Client: The target is an aromatic ring hydroxylase from Spirochaetota, and the binder is a nanobody.
Target sequence: MAMASDQDIEDALYDVIDPELNMNIVDLGLVYRTHVAEGNIAEVDFTLTYPGCPLGDSIAADIVAQIKKQTDVTEVRANIVWHPPWSHEMMSENARLLMGYPI
Starting nanobody: QVQLQESGGGLVQAGGSLRLSCAASGYSVSDFIMGWYRQAPGKEREFVAAINLGGITFYADSVKGRFTISRDNAKNTVYLQMNSLKPEDTAVYYCAALDVVTLRYDYWGQGTQVTVSS

Structure prediction before any mutation:
């Protein structure tokens, strides 16, 4: 049985939904880093669409819940980061198709 | 289950026109982002055009002004009108449906060949 990989972490994050935009945080471009550290510990750096967004704690909790549900990591560390500032250009091509932004 | 069937391909002289059709069954084309992709021999599949739920259209730079994507919900069909065809447009053309929940292209047609002779 293999340890979780960085990709296993990212795959779990497709089930974490931003409730204001009703879209997963990976396609929104909110996930800046995924890493499985020594000790099988998942680390996630994520951002929000704007400073002062009240959803930070709820998204962080959902990140932890989805990763623990879908992988065998021992701990999840979800960190809100603000640099670089998010923009709609960070959205996936398919997310931009849905929302009508230039691709 | 969604199934997509392309038609309308064929041999055409440069400067000519073709209209491709993509008939869907199993679900309504209005519930998906519908797209056209193409693949020439020895090349990667590339984006051609898409139409989203709101009817906003998108085109690759190489086809803008020459190709038009449209949707007919009553016939559950998406079209690609290809005008001013060039030999470089020669490819197998694929219709695809993007699931707006997963944001993945879950459904693809089997393709229709377009050959543009000089």
């Amino acid at each position: 049985m293999a340890m979780a990989s960085d990709q296993d972490i990212e795959d779990a994050l497709y089930d974490v939904i931003d409730p204001e935009l009703n879209m997963n945080i990976v396609d929104l471009g909110l996930v800046y880093r995924t890493h499985v550290a020594e000790g099988n510990i998942a680390e996630v750096d994520f951002t929000l669409t704007y400073p002062g967004c009240p959803l930070g704690d709820s998204i962080a909790a959902d990140i932890v819940a989805q990763i623990k549900k879908q992988t065998d990591v021992t701990e999840v560390r979800a960190n809100i980061v603000w640099h670089p500032p998010w923009s709609h250009e960070m959205m996936s091509e398919n997310a931009r198709l849905l929302m009508g932004y230039p691709i | 289950q969604v199934q997509l069937q392309e038609s309308g391909g064929g041999l055409v002289q440069a400067g000519g026109s073709l209209r491709l059709s993509c008939a869907a069954s199993g679900y309504s084309v209005s519930d998906f982002i519908m797209g056209w992709y193409r693949q020439a021999p020895g090349k990667e599949r590339e984006f051609v055009a898409a139409i989203n739920l709101g009817g906003i259209t998108f085109y690759a730079d190489s086809v803008k002004g020459r190709f038009t994507i449209s949707r007919d919900n009553a016939k559950n069909t998406v079209y690609l009108q290809m005008n001013s065809l060039k030999p470089e447009d020669t490819a197998v053309y694929y219709c695809a449906a993007l699931d707006v929940v997963t944001l993945r292209y879950d459904y693809w047609g089997q393709g229709t060949q377009v050959t543009v002779s000089s």
The structures and binding outcomes discussed here are all computer predictions, not laboratory measurements. Residues are numbered sequentially along each chain. The first mutant carries two mutations in CDR2, Ala50→Met/Phe58→Asp. How does it compare with the starting design?

Consultant: It is computed to be strongly unfavorable, so the starting design remains the best design so far. There, the binder's Phe58 packs against the target's Leu97, Gly100 and Ile103, while Ala50 only grazes Leu97. In the mutant, neither residue has a reliably modelled position. A likely reason is that Asp58 puts a negative charge where an aromatic ring sat among largely nonpolar neighbors. Met50 arrives at the same time, so the blame can't be divided.

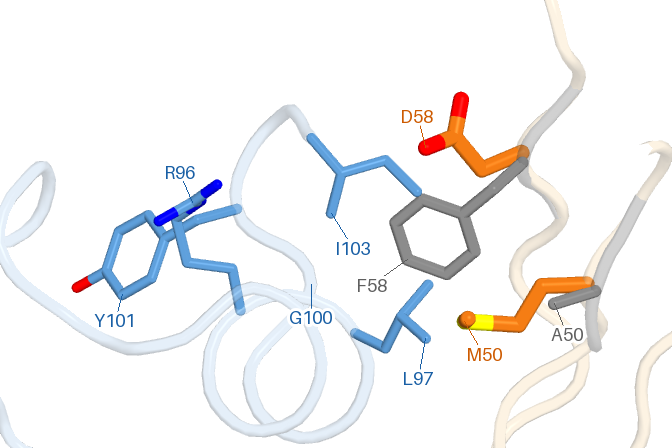
Ala50→Met/Phe58→Asp, with the old side chains in gray, the new ones in orange and the target's Arg96, Leu97, Gly100, Tyr101 and Ile103 in blue, the mutant laid onto the earlier design's pose. Throughout, dashed lines are the polar contacts of just the one model drawn; a bond that most other predictions lack is treated as absent in the text.

Client: Next comes CDR3, with Arg104→Tyr/Tyr105→Glu. What is predicted?

Consultant: A much weaker binder is expected, and the mutant is dropped. In the best design so far, both residues touch the target only lightly: Arg104 at Tyr14, Tyr105 at Asn94 and Leu97. Once mutated, neither has a dependable placement. Glu105 may be the greater problem, since it brings a charge close to target Leu97, but the two mutations are not separated here.

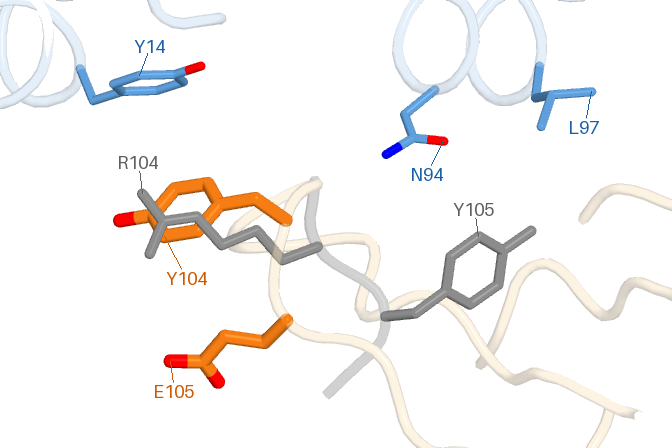
Close-up of Arg104→Tyr/Tyr105→Glu with the target's Tyr14, Asn94 and Leu97.

Client: And the mutant Ile33→Thr/Leu98→Phe, which joins a CDR1 mutation to one in CDR3?

Consultant: This one is predicted to be severely damaging, so nothing is carried forward. Binder Ile33 packs on the target's Leu97 and Leu98, and binder Leu98 packs on target Asn94. The model cannot place either replacement with confidence. Thr33 is smaller and more polar than Ile, while Phe98 is bulkier than Leu, so either could plausibly disturb the fit.

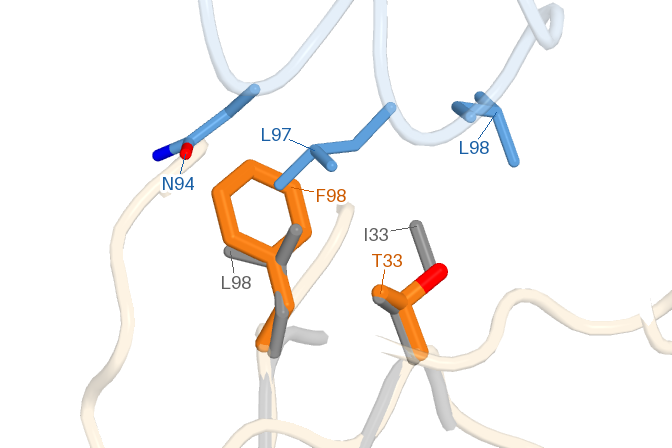
Ile33→Thr/Leu98→Phe beside the target's Asn94, Leu97 and Leu98, with the mutant laid onto the earlier design's pose.

Client: Phe58→Tyr/Leu98→Ile looks like a gentler pair, keeping an aromatic ring at 58 and an aliphatic side chain at 98. Where does it land?

Consultant: The modelled interface deteriorates, plainly though not drastically, and the best design so far stays as it is. The starting contacts are Phe58 on the target's Leu97, Gly100 and Ile103, and binder Leu98 on target Asn94. Neither Tyr58 nor Ile98 gets a trustworthy position. Tyr58 adds a polar hydroxyl in a mostly nonpolar setting, which may contribute, but the share due to Ile98 is unknown.

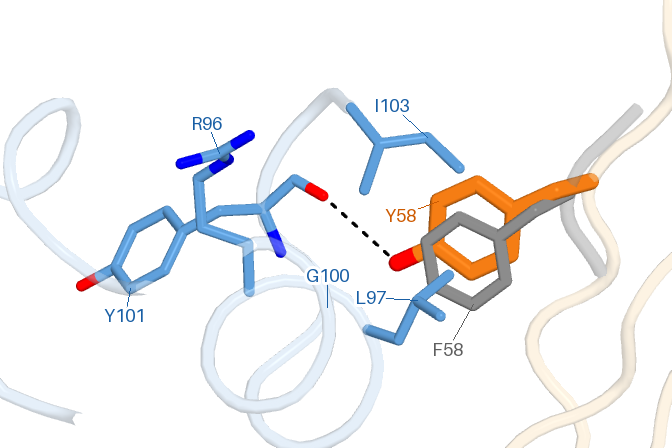
Close-up of Phe58→Tyr with the target's Arg96, Leu97, Gly100, Tyr101 and Ile103.

Client: Take Ile33→Thr alone, then, without any change at position 98.

Consultant: On its own it is expected to be a weaker binder, by a clear margin, and it is not kept. Ile33 packs on the target's Leu97 and Leu98, whereas Thr33 keeps only a light touch on Leu98. Losing nonpolar surface next to two leucines is the probable cause. The earlier pair with Phe98 fares worse still, which suggests that Phe98 adds a cost of its own.

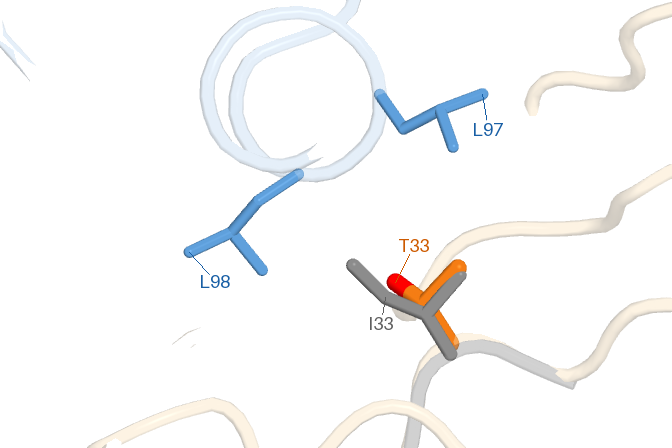
Close-up of Ile33→Thr with the target's Leu97 and Leu98.

Client: Back to CDR2, with Asn52→Ser/Phe58→Asn. What do the predictions say?

Consultant: Computed to be highly unfavorable, this mutant is set aside. In the best design so far, the side chain of Asn52 hydrogen-bonds to the backbone of target Leu97, and Phe58 packs on Leu97, Gly100 and Ile103. Neither contact can be confirmed in the mutant. Asn58 is small and polar where a large aromatic ring was packed, a likely handicap, and Ser52 may also fail to replace the hydrogen bond.

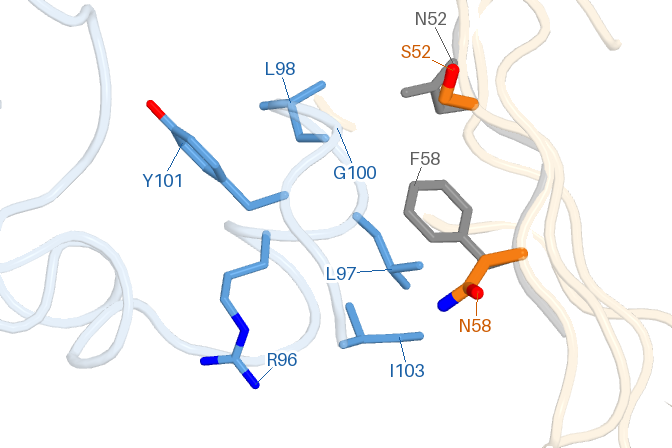
Asn52→Ser/Phe58→Asn with the target's Arg96, Leu97, Leu98, Gly100, Tyr101 and Ile103, the mutant laid onto the earlier design's pose.

Client: What about the single mutation Tyr105→Ser in CDR3?

Consultant: It is predicted to be damaging, to a moderate degree, so Tyr105 stays. That tyrosine makes only slight contact with the target's Asn94 and Leu97, and Ser105 has no reliable placement at all. Serine is small and polar, so it probably leaves too little surface to cover target Leu97.

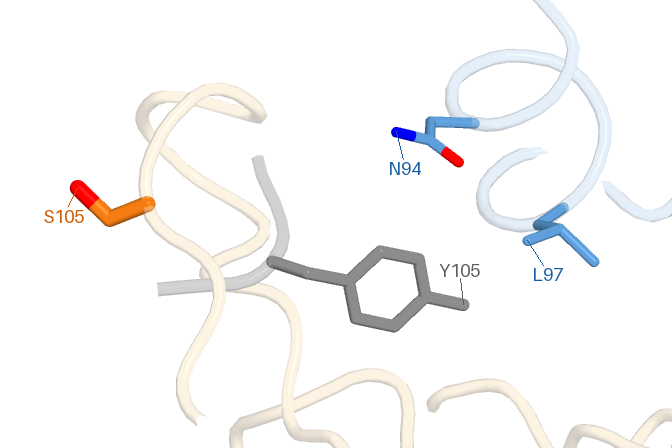
Tyr105→Ser with the target's Asn94 and Leu97, the mutant laid onto the earlier design's pose.

Client: The same position changes again in Val100→Thr/Tyr105→Phe. How does that mutant do?

Consultant: The modelled interface improves clearly, and this mutant becomes the best design so far, with both mutations carried forward. Thr100 packs on target Leu98 just as Val100 did. At 105, the light touch of Tyr becomes firm packing of Phe on the target's Asn94 and Leu97. Removing the hydroxyl makes the ring less polar, which may suit Leu97, though the pair alone doesn't show which mutation matters.

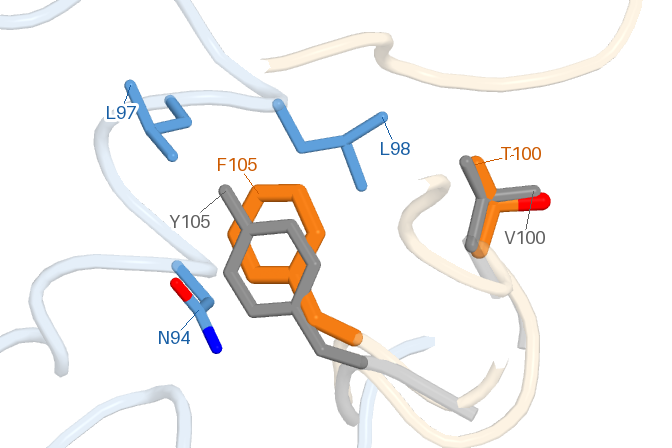
Close-up of Val100→Thr/Tyr105→Phe with the target's Asn94, Leu97 and Leu98.

Client: Building on that, what does Leu103→Val do, still in CDR3?

Consultant: It is predicted to be advantageous, again by a clear margin, and Val103 joins the best design so far. Leu103 packs on the target's Met23, Asp27, Ala95 and Leu98, and its backbone hydrogen-bonds to target Asn94. Val103 keeps that backbone bond and packs on Asp27, Asn94 and Ala95. Elsewhere, binder Ile33 loses its packing on target Leu97. These contacts don't explain the gain; perhaps the smaller side chain simply fits better.

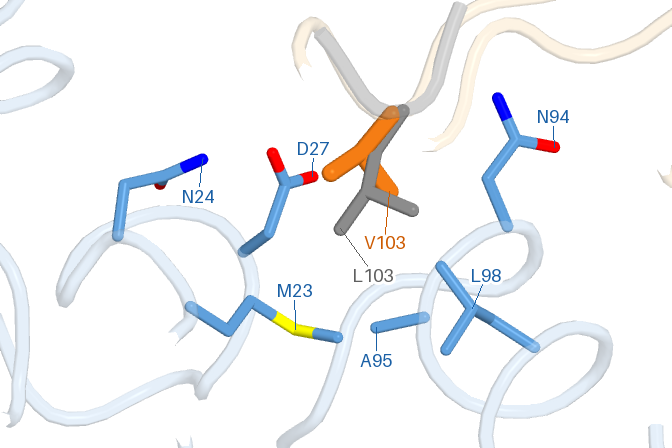
Close-up of Leu103→Val with the target's Met23, Asn24, Asp27, Asn94, Ala95 and Leu98.

Client: Leu98→Thr is next, a single mutation in the same loop.

Consultant: A far weaker binder is expected, and binder Leu98 is retained. It packs on target Asn94, while Thr98 cannot be placed with any certainty. Since nothing else changes, the loss belongs to this mutation. Thr is smaller and more polar than Leu, which suggests that this position depends on a nonpolar side chain of sufficient size.

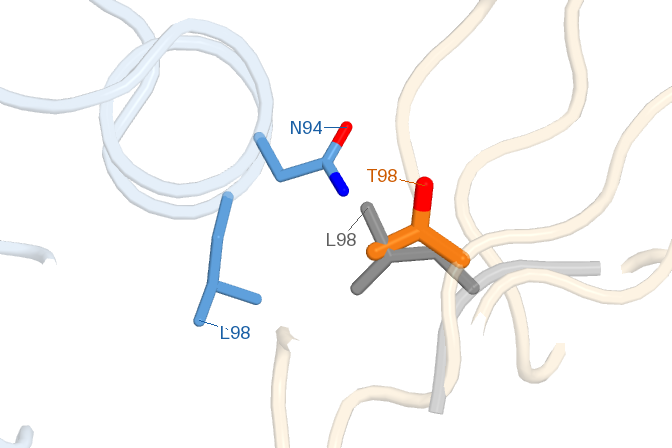
Close-up of Leu98→Thr with the target's Asn94 and Leu98.

Client: Now CDR1, where Phe32→Tyr/Ile33→Thr brings Thr33 back with a new neighbor.

Consultant: This mutant is computed to be favorable, a plain improvement, and both mutations enter the best design so far. Neither Phe32 nor Tyr32 holds a steady contact with the target. Ile33 packs on target Leu98, while Thr33 lightly touches Leu97 and Leu98. Binder Leu98 now packs on target Leu98, but Thr100 gives up its packing there. Thr33 alone looked harmful in the starting design, so Tyr32 or the altered CDR3 may make it acceptable. The contacts don't settle which.

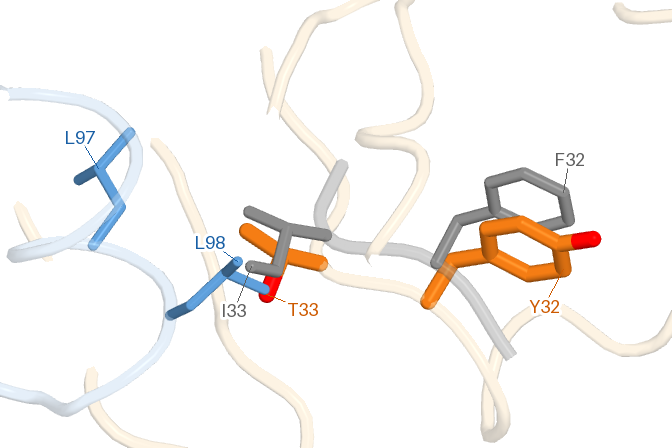
Close-up of Phe32→Tyr/Ile33→Thr with the target's Leu97 and Leu98.

Client: Does Phe105 still matter in this background? Consider Phe105→Tyr, which restores the original residue.

Consultant: The predictions call it unfavorable, a clear step back, so Phe105 is kept. Its firm packing on the target's Asn94 and Leu97 shrinks to a light touch with Tyr. Ala50 also loses its packing on target Leu97, even though binder Leu98 gains packing on Leu97 and Thr100 on target Leu98. Here the hydroxyl is the only change, so its polarity is the likely drawback.

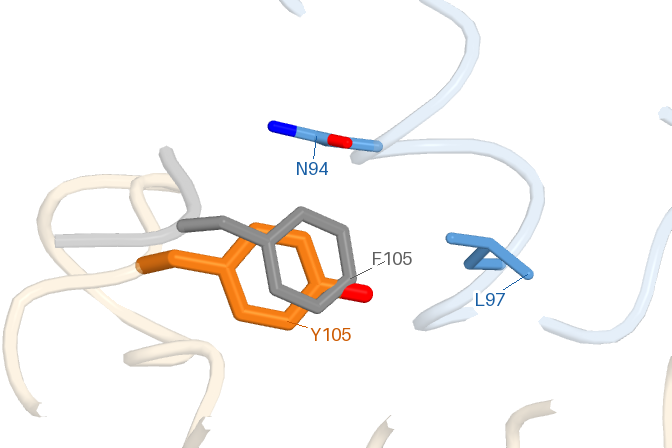
Close-up of Phe105→Tyr with the target's Asn94 and Leu97.

Client: And Phe58→Ser/Leu98→Val, across CDR2 and CDR3?

Consultant: Expect a drastically weaker binder; the best design so far is unchanged. Phe58 packs on the target's Leu97, Gly100 and Ile103, and binder Leu98 on Asn94 and Leu98. Confidence in both placements disappears with the mutations. Ser58 gives up a large nonpolar ring, which probably hurts, but the contribution of Val98 can't be isolated.

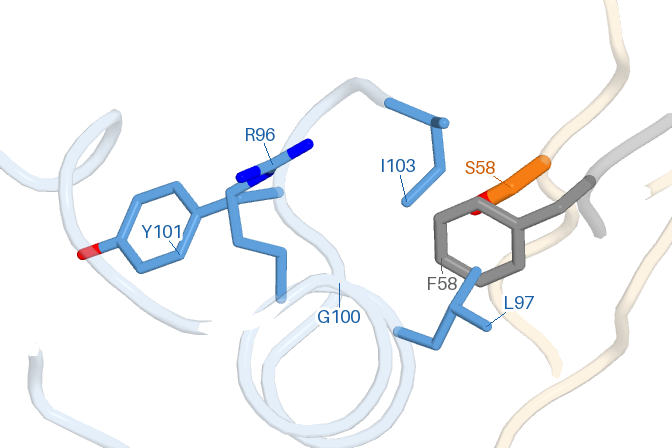
Close-up of Phe58→Ser with the target's Arg96, Leu97, Gly100, Tyr101 and Ile103.

Client: What if position 33 becomes large and aromatic, with Thr33→Trp?

Consultant: That is predicted to be extremely damaging, so Thr33 remains. Thr33 makes only slight contact with the target's Leu97 and Leu98, and Trp33 has no position the model can support. Trp is far bulkier, and there may be no room for it here.

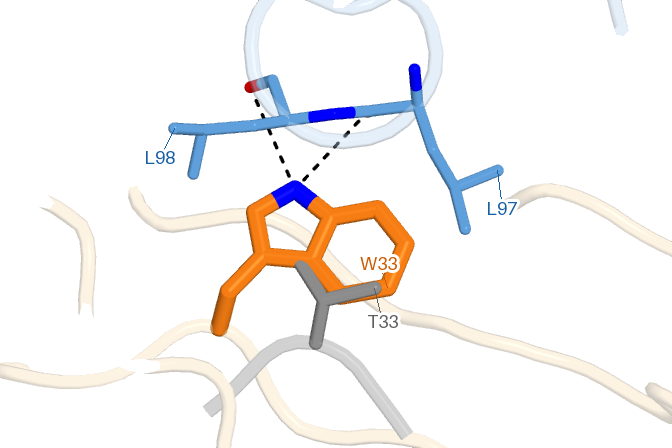
Close-up of Thr33→Trp with the target's Leu97 and Leu98.

Client: Return to 105 with a flexible nonpolar residue, Phe105→Met.

Consultant: It is predicted to be tolerated, with practically no difference in outcome, so the best design so far keeps Phe105. The contacts do change: Phe105 packs on the target's Asn94 and Leu97, while Met105 only brushes them. That thinner contact would suggest a loss that the prediction doesn't show. Met is also nonpolar, which may be why it holds up.

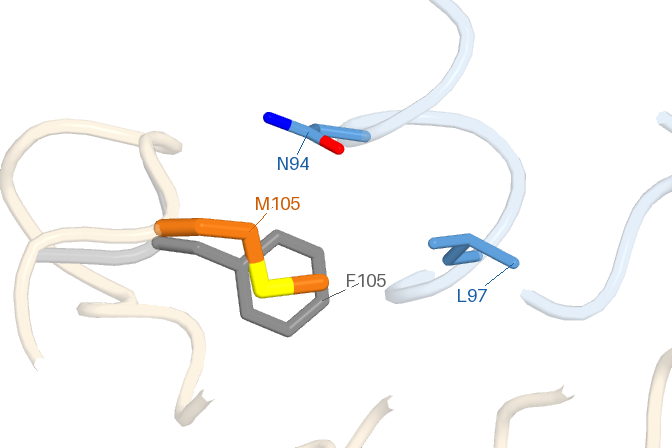
Close-up of Phe105→Met with the target's Asn94 and Leu97.

Client: How about Leu98→His/Phe105→Tyr?

Consultant: The modelled interface deteriorates badly, and neither mutation is adopted. Binder Leu98 packs on the target's Asn94 and Leu98, and Phe105 on Asn94 and Leu97; neither new side chain is placed reliably. Tyr105 alone costs less than this pair, so His98 probably adds to the damage, plausibly because it is more polar than Leu.

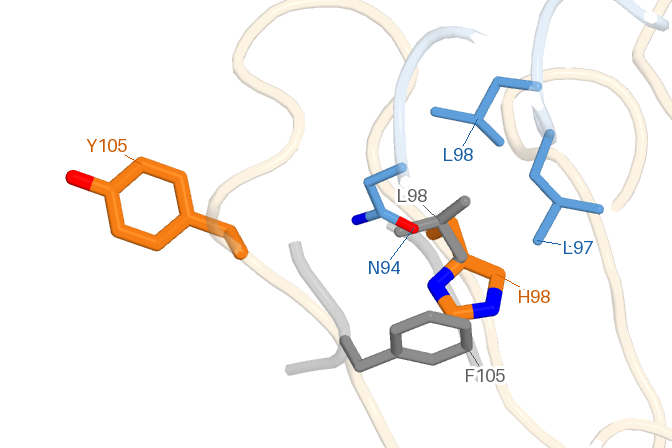
Close-up of Leu98→His/Phe105→Tyr with the target's Asn94, Leu97 and Leu98.

Client: And Leu98→Tyr/Phe105→Leu, which moves the aromatic ring from 105 to 98?

Consultant: It is computed to be very unfavorable, and the best design so far stands. The packing of binder Leu98 on the target's Asn94 and Leu98, and of Phe105 on Asn94 and Leu97, is no longer supported. Tyr98 is bulkier and more polar than Leu, a possible cause, but Leu105 is never tested alone.

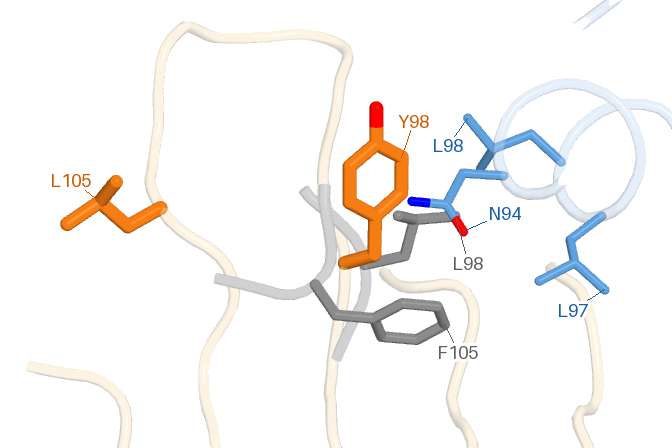
Leu98→Tyr/Phe105→Leu with the target's Asn94, Leu97 and Leu98, the mutant laid onto the earlier design's pose.

Client: Which design finishes as the overall best?

Consultant: It is the one carrying Phe32→Tyr, Ile33→Thr, Val100→Thr, Leu103→Val and Tyr105→Phe. It is predicted to be a much stronger binder than the starting design, with moderate confidence in its modelled interface.
Final nanobody: QVQLQESGGGLVQAGGSLRLSCAASGYSVSDYTMGWYRQAPGKEREFVAAINLGGITFYADSVKGRFTISRDNAKNTVYLQMNSLKPEDTAVYYCAALDTVTVRFDYWGQGTQVTVSS

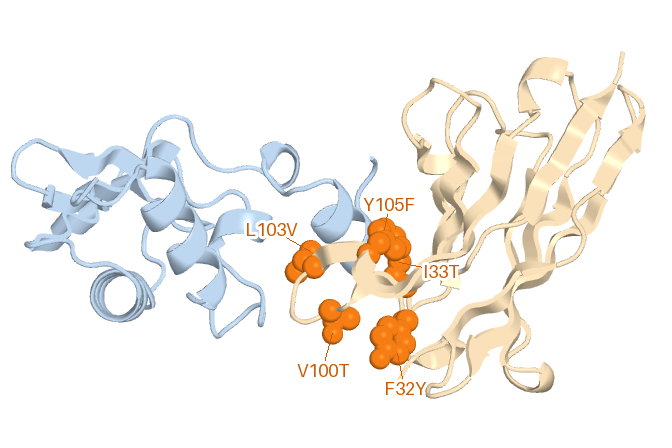
The whole final complex, with the target in pale blue, the binder in pale orange and the side chains that differ from the start as orange spheres.

Client: What does this target want from a binder, then?

Consultant: The predictions favor a nonpolar surface against the target's Leu97, Leu98 and Ile103, with a few hydrogen bonds at its edge. In the binder, Phe58 is the broadest CDR2 contact, and every mutant that replaces it with Asp, Asn, Ser or Tyr does worse, though always alongside a second mutation. Leu98 is best left alone: Thr98 fails by itself, and no mutant with Phe, Ile, Val, His or Tyr there does better. Position 105 favors a nonpolar side chain, with Phe and Met about equal and Tyr and Ser weaker; a charge there is best avoided, although Glu is tried only in a pair. Val103 is favored over Leu and keeps the backbone hydrogen bond to target Asn94. Asn52 is worth keeping for its side-chain bond to the backbone of target Leu97, though its loss is never tested alone. Position 33 depends on context: Thr is unfavorable alone in the starting design but sits well beside Tyr32 later, while Trp should be avoided. Framework Phe47, packed on the target's Leu97 and Ile103, is never varied, so its importance remains an inference from contacts.